# Redesigning a nanobody against an Auritidibacter DUF732 protein

The target is a DUF732 domain-containing protein from Auritidibacter, possibly just one domain of it.

Target sequence: MRLRHLSLITLATGLALTGCSSGGDDALEDSCEQLQGLPEPADEGFIEQAEEIKNNASDEQLRHGIDQVISMAEILEDHRTGDTSDTDAYAEVVELADDDEFVDGMTYLQDHCEVQF

Starting nanobody, numbered sequentially along the chain: QVQLVESGGGLVQAGDSLRLSCAASGRTGYTLLAGWFRQALGKEREFVAVIIWVDGSTYYTDSVKGRFTISRDNAKNTVYLQMNSLKPEDTAVYYCARSPRLDLSLLEREGLYDYWGQGTQVTVSS

A model of the two together, with the target as the first chain:
Amino acid sequence: MRLRHLSLITLATGLALTGCSSGGDDALEDSCEQLQGLPEPADEGFIEQAEEIKNNASDEQLRHGIDQVISMAEILEDHRTGDTSDTDAYAEVVELADDDEFVDGMTYLQDHCEVQF
Amino acid sequence: QVQLVESGGGLVQAGDSLRLSCAASGRTGYTLLAGWFRQALGKEREFVAVIIWVDGSTYYTDSVKGRFTISRDNAKNTVYLQMNSLKPEDTAVYYCARSPRLDLSLLEREGLYDYWGQGTQVTVSS
């Protein structure tokens, strides 16, 4: 007779925060953890989840970065729903990737949240 | 600048599995393609696999199809190559590569890729 129970012992208290030089970084760290938990930009539901994270974020550069990944995800959504072909969608992504605002936003997410969309 | 570092290579027996990892450090710029190439002793470097970062689409050379799987992890900015059912002819130095460009007709061409790792040896004995 096998008995397997998941004993969930969750201790959310007592966790030592990593020391940061800026005292307000807890909100940024929470947003970065949420970003790391997103599905793929091409997946259904990505945009809604990313917008929720953006709406809760106070860091302006983080919000700008999330806007850029949402722009990419919108191109991918149009392709997934049949509004654009593979060739057209990839051409739009290539054009976006050449845009300085997009690259700056993606670089910020990579540097500060360690995520590469 | 950008550095790509492969790990996970080694000596294994035919039929074994290995997982290669390629971690990026420094500012890589935006990545549209991440891939793996390999070079056997005395041969030219050849394409193995590529993933299109934005949607996860994958492409493989015929000799590895069904045995190798490329993947990436956004949170770790890392690319993986899971190699199953290894054969002696898979023996090579494996290189990871990245590109900020995307051209579906050139995915197998080394010239499309701007950033390269130093390589990791995979040796498969009978």
């Amino acid at each position: 007779m096998r008995l397997r129970h998941l004993s969930l012992i969750t201790l959310a208290t007592g966790l030592a925060l990593t020391g940061c030089s800026s005292g307000g970084d807890d909100a940024l760290e929470d947003s970065c953890e949420q970003l790391q938990g997103l599905p793929e930009p091409a997946d259904e539901g990505f945009i809604e989840q990313a917008e929720e994270i953006k709406n809760n974020a106070s860091d302006e550069q983080l919000r700008h970065g999330i806007d850029q990944v949402i722009s990419m995800a919108e191109i991918l959504e149009d392709h997934r729903t049949g509004d654009t072909s593979d060739t057209d969608a990839y051409a739009e992504v290539v054009e976006l990737a050449d845009d300085d605002e997009f690259v700056d936003g993606m670089t910020y997410l990579q540097d500060h949240c360690e995520v590469q969309f | 600048q950008v550095q790509l570092v492969e790990s996970g290579g080694g000596l294994v027996q035919a039929g074994d599995s290995l997982r290669l990892s390629c971690a990026a450090s420094g500012r890589t710029g935006y990545t549209l393609l991440a891939g793996w190439f390999r070079q056997a002793l005395g041969k030219e470097r050849e394409f193995v696999a590529v993933i299109i970062w934005v949607d996860g689409s994958t492409y493989y050379t015929d000799s590895v199809k069904g045995r190798f799987t490329i993947s990436r992890d956004n949170a770790k900015n890392t690319v993986y190559l899971q190699m199953n059912s290894l054969k002696p002819e898979d023996t090579a130095v494996y290189y990871c590569a990245r590109s900020p460009r995307l051209d579906l007709s050139l995915l197998e061409r080394e010239g499309l890729y701007d950033y390269w790792g130093q390589g990791t040896q995979v040796t498969v004995s009978s």

Every structure and binding effect described here was computed, and none was measured.

## 1. Trp53 to Tyr

The first mutant changed Trp53, in the nanobody's CDR2, to Tyr. The tryptophan lay against Gln116 and Phe117 at the end of the target chain and hydrogen-bonded to the backbone of Gln116.

Computed binding went down sharply, and the starting design remained the incumbent. The mutant could not be placed on the target with confidence. Tyrosine is also aromatic, but it probably could not reproduce the breadth and bonding geometry of the indole ring.

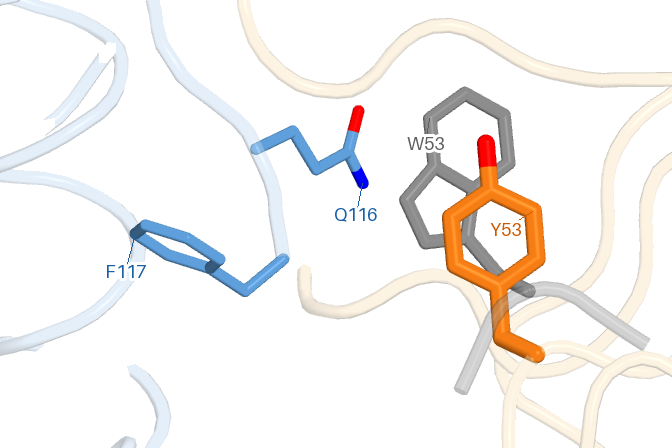
Trp53 to Tyr beside target Gln116 and Phe117, with the old side chain in gray, the new one in orange and the target's residues in blue. Throughout, dashed lines are the polar contacts of just the one model drawn; a bond that most other predictions lack is treated as absent in the text.

## 2. Gly26 to Arg, Val54 to Ile and Asp55 to Asn

In CDR1, Gly26, which only grazed target Gln110, became Arg. In CDR2, Val54 became Ile and Asp55 became Asn. The valine had nestled among target Met72, Leu76 and Val93, while the aspartate had rested against target Tyr90 and hydrogen-bonded to it.

The predicted effect was strongly negative, and no reliable complex emerged. Arginine may have restricted the loop, isoleucine may have crowded a snug site, or asparagine may have been a weaker partner for the tyrosine. These possibilities could not be separated.

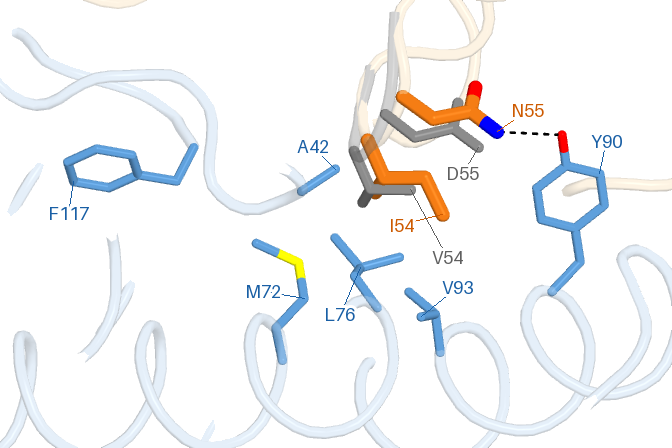
Val54 to Ile and Asp55 to Asn, with target Met72, Leu76, Tyr90 and Val93.

## 3. Leu32 to Phe

Leu32 in CDR1, which sat against Val94 and Ala97 on a target helix, was replaced with Phe.

Predicted affinity decreased. The ring kept those neighbors and reached target Val93, and the nanobody's Leu102 picked up Val94, but its Thr28 lost a hydrogen bond to target Gln110. A rigid ring may have fitted this surface less comfortably than leucine, despite covering more of it.

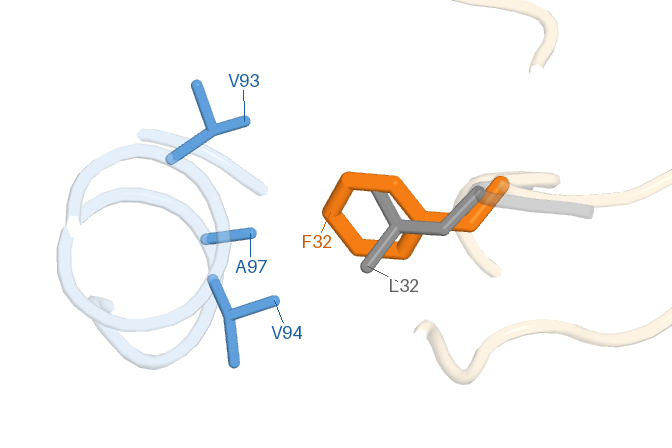
Leu32 to Phe, with target Val93, Val94 and Ala97.

## 4. Tyr30 to Trp

This mutant swapped Tyr30 in CDR1 for Trp. The tyrosine occupied a hydrophobic site formed by target Ala97, Phe102, Met106 and Phe117, and hydrogen-bonded to the backbone of Phe117.

By the model, it was far less likely to bind. Tryptophan met the same residues, plus target Met72, but made no bond to the backbone, and the nanobody's Leu32 lost touch with target Val94. The missing hydroxyl and the extra bulk were both plausible causes.

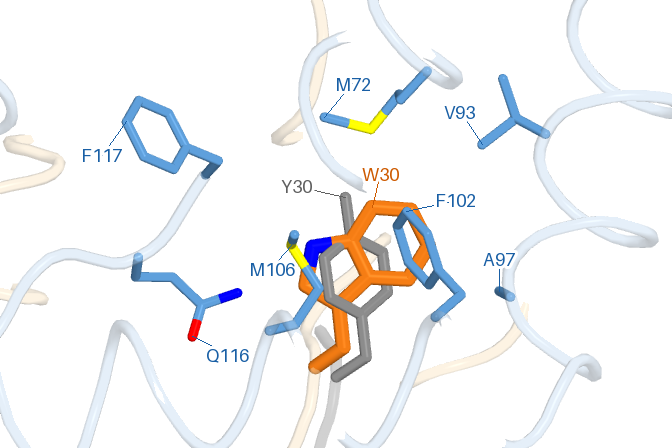
Tyr30 to Trp among target Met72, Ala97, Phe102, Met106 and Phe117.

## 5. Trp53 to Phe

Trp53, the CDR2 residue bonded to the target's Gln116 backbone and lying against Phe117, was changed to Phe.

The change was predicted to be deleterious, though less so than tyrosine had been. Phenylalanine merely brushed target Glu40 and Gln116. The nanobody's Val54 traded target Met72 for Tyr90, and its Thr28 no longer bonded to Gln110. Again, a smaller ring seemed unable to replace the indole, although the contacts did not explain why tyrosine fared worse.

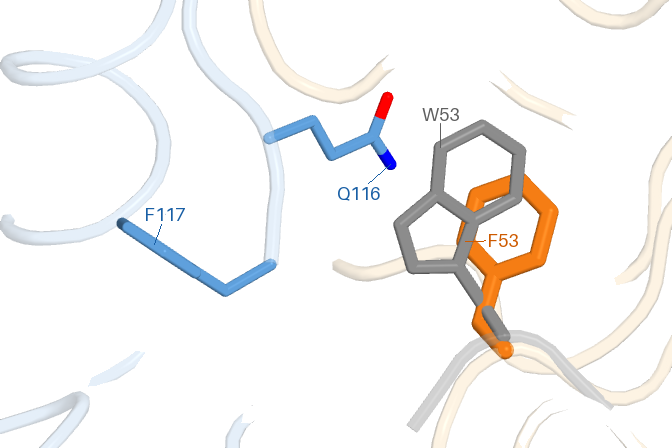
Trp53 to Phe beside target Gln116 and Phe117.

## 6. Arg27 to Asn, Thr28 to Glu and Leu104 to Tyr

In CDR1, Arg27 became Asn and Thr28 became Glu. They had formed, respectively, a salt bridge with target Asp111 and a hydrogen bond with target Gln110. In CDR3, Leu104, which leaned on target Tyr90, became Tyr.

Predicted affinity decreased steeply, and the binding position became uncertain. Removing a positive charge and adding a negative one near Asp111 could have been repulsive, or tyrosine could have crowded Tyr90. No single change could be blamed.

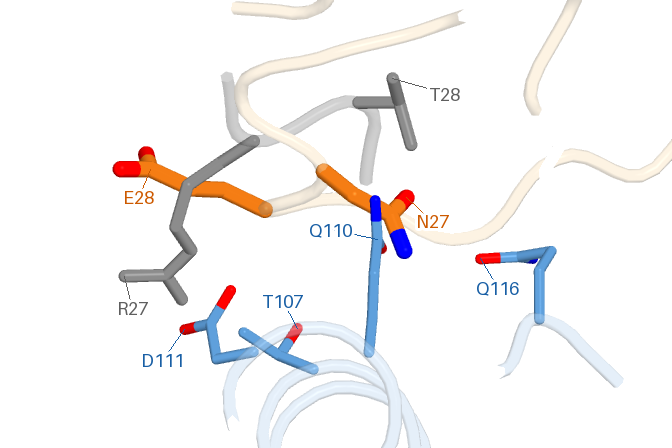
Arg27 to Asn and Thr28 to Glu, laid onto the incumbent's pose, with target Thr107, Gln110, Asp111 and Gln116.

## 7. Gly26 to Glu, Arg27 to Pro and Asp55 to Gln

Gly26, at the fringe of target Gln110, became Glu, and Arg27, paired with target Asp111, became Pro. Over in CDR2, Asp55 was replaced with Gln at its contact with target Tyr90.

The combination was predicted to be highly deleterious and gave no trustworthy binding mode. Losing a glycine and gaining a proline may have reshaped CDR1, while the longer, neutral glutamine may have missed Tyr90. Any of the changes could have been responsible.

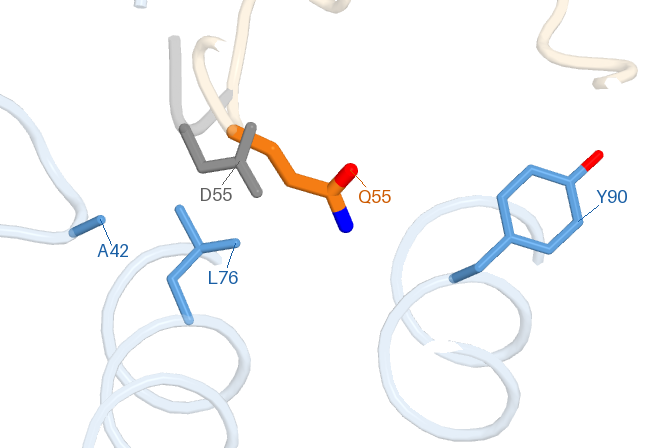
Asp55 to Gln, with target Ala42, Leu76 and Tyr90.

## 8. Arg27 to Tyr

Here the only change was Arg27 to Tyr, at the CDR1 position that formed the salt bridge with target Asp111.

Computed binding went up, and this mutant became the incumbent. The tyrosine rested against Asp111 with no charge pairing. The nanobody's Thr28 lost its bond to target Gln110, and Trp53 lost both its backbone bond and its contact with Phe117, while staying against Gln116.

These losses did not explain a gain, but they suggested that those interactions were dispensable. Exposed salt bridges often contribute little, because water competes for both charges.

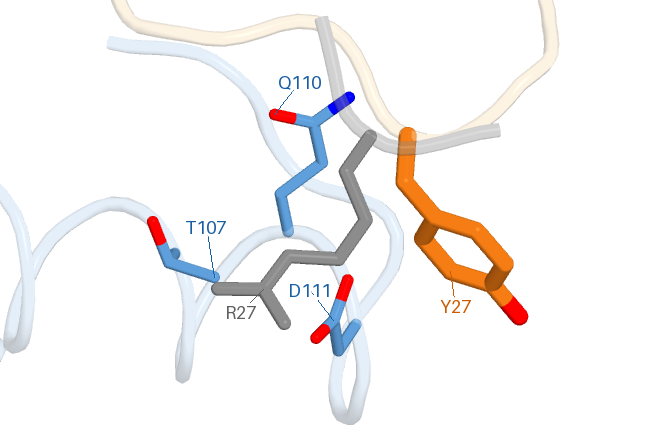
Arg27 to Tyr, with target Thr107, Gln110 and Asp111.

## 9. Trp53 to Gly

In the new incumbent, Trp53 in CDR2 lay against only Gln116 of the target. This mutant replaced it with Gly.

The predicted effect was large and negative, with no dependable placement on the target. Since the tryptophan's backbone bond was already gone, that bond could not be the whole story. Its bulk may have braced CDR2, which would fit the predicted losses with all the smaller replacements.

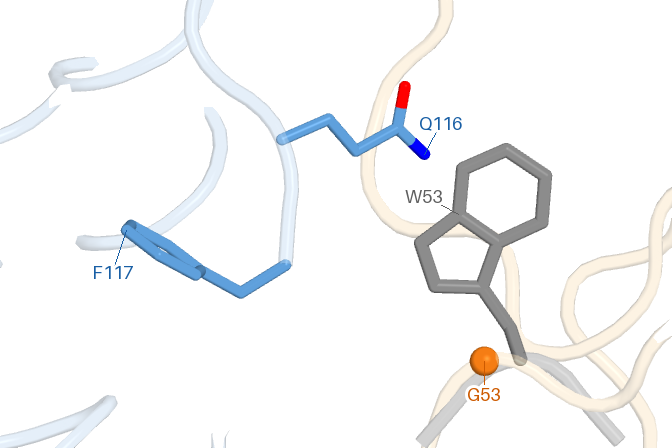
Trp53 to Gly beside target Gln116 and Phe117.

## 10. Asp55 to Ile

Asp55, the CDR2 residue that both touched and hydrogen-bonded to target Tyr90, was changed on its own to Ile.

Computed binding went down a long way, and no convincing complex was found. Isoleucine's side chain cannot accept a hydrogen bond from a tyrosine hydroxyl, and its branching may also have strained the loop. The position seemed to favor a short carboxylate, consistent with the earlier mutants carrying Asn or Gln, though those had other changes too.

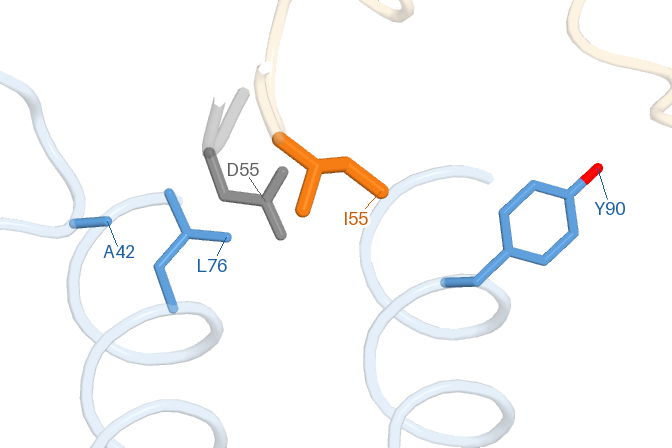
Asp55 to Ile, with target Ala42, Leu76 and Tyr90.

## 11. Tyr30 to Phe

Changing Tyr30 to Phe removed just a hydroxyl from CDR1. In the incumbent, the tyrosine sat among target Met72, Ala97, Phe102, Met106 and Phe117, still bonded to the Phe117 backbone.

The mutant was much less likely to bind, by the model. The ring stayed in the site but lost all contact with Phe117. The nanobody's Leu32 slipped off target Ala97, and a new hydrogen bond from its Thr31 to target Gln116 did not compensate. Both Phe and Trp lacked the bond to Phe117, which pointed to the hydroxyl as an anchor for the target's chain end.

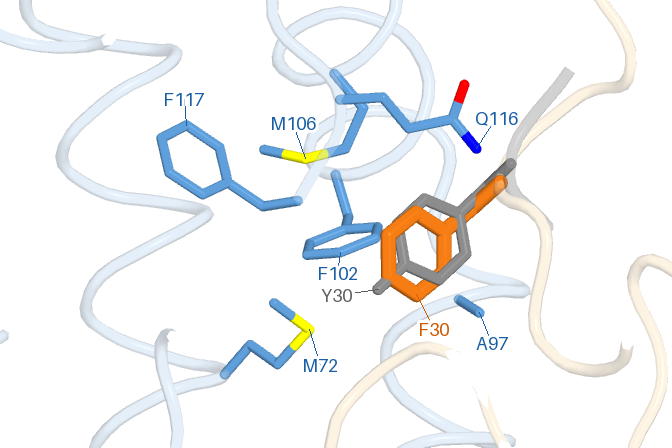
Tyr30 to Phe among target Met72, Ala97, Phe102, Met106 and Phe117.

## 12. Ser57 to Asn, Pro100 to Thr and Leu106 to Glu

Ser57 in CDR2, hydrogen-bonded to target Tyr90, became Asn. In the nanobody's CDR3, Pro100 became Thr and Leu106 became Glu; neither had touched the target consistently.

The set was predicted to be beneficial, and all three changes were carried forward in a new incumbent. Asn57 kept the bond to Tyr90, while Thr100 and Glu106 made no lasting contact. The amide may have offered better geometry, or CDR3 may have settled differently, but the contacts revealed no cause and no change could be credited alone.

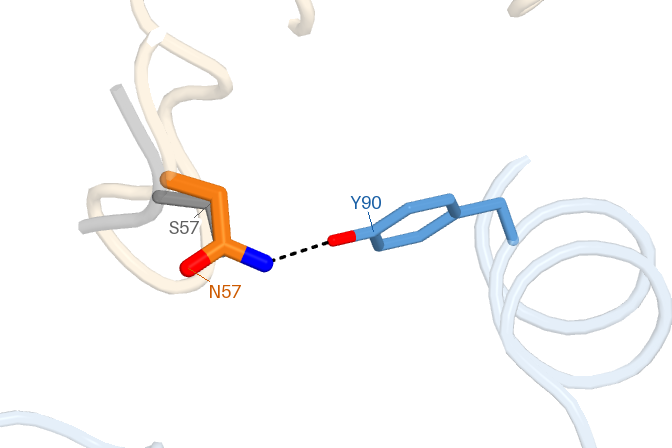
Ser57 to Asn beside target Tyr90.

## 13. Val54 to Trp, Asp55 to Leu and Leu102 to Trp

Val54, tucked against target Met72, Leu76 and Val93, became Trp. Asp55 became Leu, and the nanobody's Leu102 in CDR3 became Trp. Both of the latter had touched target Tyr90, with the aspartate also hydrogen-bonding to it.

Predicted affinity decreased greatly, leaving no credible bound arrangement. The isoleucine mutant suggested that losing Asp55 might have been enough, though the bulky tryptophans could also have overfilled their sites.

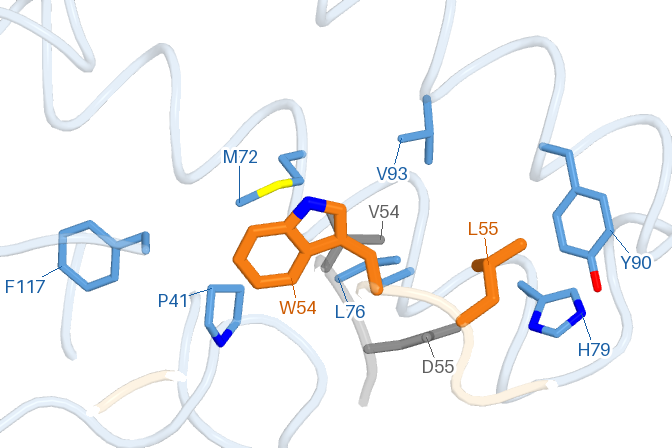
Val54 to Trp and Asp55 to Leu, with target Met72, Leu76, Tyr90 and Val93.

## 14. Tyr27 to Met

By this point, Tyr27 in CDR1 only skimmed target Val103 and Thr107. It was replaced with Met.

The predicted effect was positive, and this mutant took over as the incumbent. Methionine made no persistent contact with the target, and the nanobody's framework residue Asn77 moved off target Gln116. The contacts did not account for the improvement. Perhaps a flexible, neutral side chain at the rim let the rest of CDR1 sit more easily.

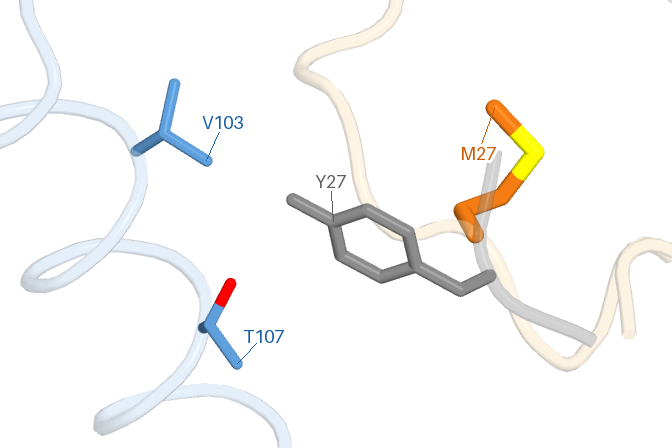
Tyr27 to Met, with target Val103 and Thr107.

## 15. Leu32 to Phe

Leu32 to Phe was tried again, now in the Met27 incumbent, where the leucine still lay against target Val94 and Ala97.

This time computed binding went down heavily. As before, the ring added target Val93 and the nanobody's Leu102 reached Val94, while its Asn77 regained target Gln116. No contact was lost, so the cause was not evident, but the repeated result suggested that leucine's shape suited this helix better than a ring did.

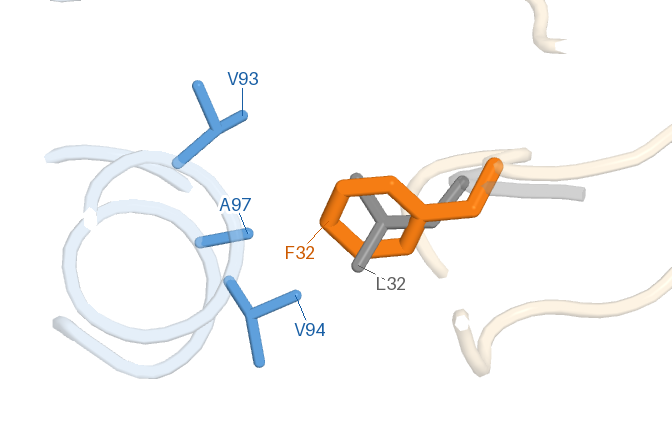
Leu32 to Phe beside target Val93, Val94 and Ala97.

## 16. Met27 to Arg, Leu32 to Ala and Asn57 to Ser

Met27, which had no regular partner on the target, reverted to Arg, and Asn57, bonded to target Tyr90, reverted to Ser. Leu32 was trimmed to Ala where it met target Val94 and Ala97.

By the model, this mutant was far less likely to bind, and its position on the target was unresolved. The starting design had formed a modelled complex with Arg27 and Ser57, so a gap left by alanine was a natural suspect. However, the reversions may also have undone earlier gains.

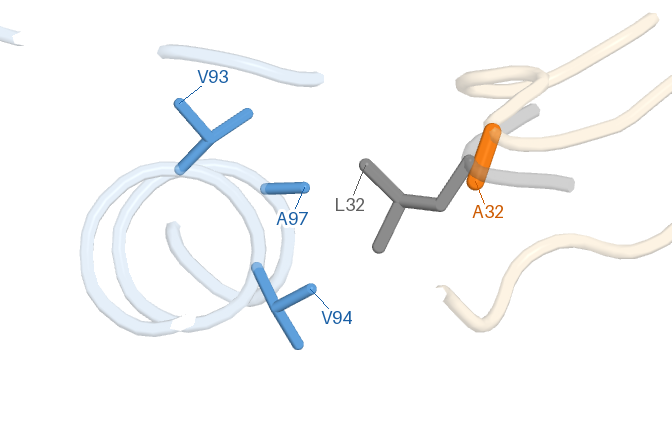
Leu32 to Ala, with target Val93, Val94 and Ala97.

## What this target wants from a binder

The best design was mutant 14, which differed from the start by Arg27 to Met, Ser57 to Asn, Pro100 to Thr and Leu106 to Glu. Its predicted binding was far better than the starting design's, and its interface was modelled with confidence.

Final sequence: QVQLVESGGGLVQAGDSLRLSCAASGMTGYTLLAGWFRQALGKEREFVAVIIWVDGNTYYTDSVKGRFTISRDNAKNTVYLQMNSLKPEDTAVYYCARSTRLDLSELEREGLYDYWGQGTQVTVSS

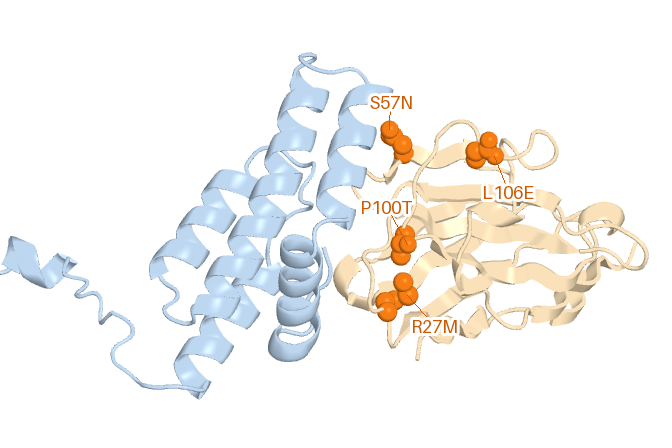
The whole final complex, with the target in pale blue, the nanobody in pale orange and the side chains that differ from the start as orange spheres.

The predictions favor a tyrosine at nanobody position 30, with its ring among target Met72, Ala97, Phe102, Met106 and Phe117 and its hydroxyl bonded to the Phe117 backbone. Beside it, they favor a medium-sized aliphatic residue, Leu32, against target Val94 and Ala97. The compact Val54 covered target Met72, Leu76 and Val93, though it was never changed alone.

Target Tyr90 was the other center of the interface. The favored arrangement surrounds it with the nanobody's hydrophobic Ile52, Leu102 and Leu104, and offers it hydrogen bonds from Asp55 and a small polar residue such as Asn57. In the framework, Arg72 formed a salt bridge and Asn74 a hydrogen bond with target Glu40, but neither position was varied.

The predictions also favor keeping Trp53, even though it was not among the final design's steady contacts, and prefer neutral Met or Tyr to Arg at the peripheral position 27. They argue against shrinking Trp53, removing the hydroxyl of Tyr30, putting Phe at position 32 or replacing Asp55 with a hydrophobic residue.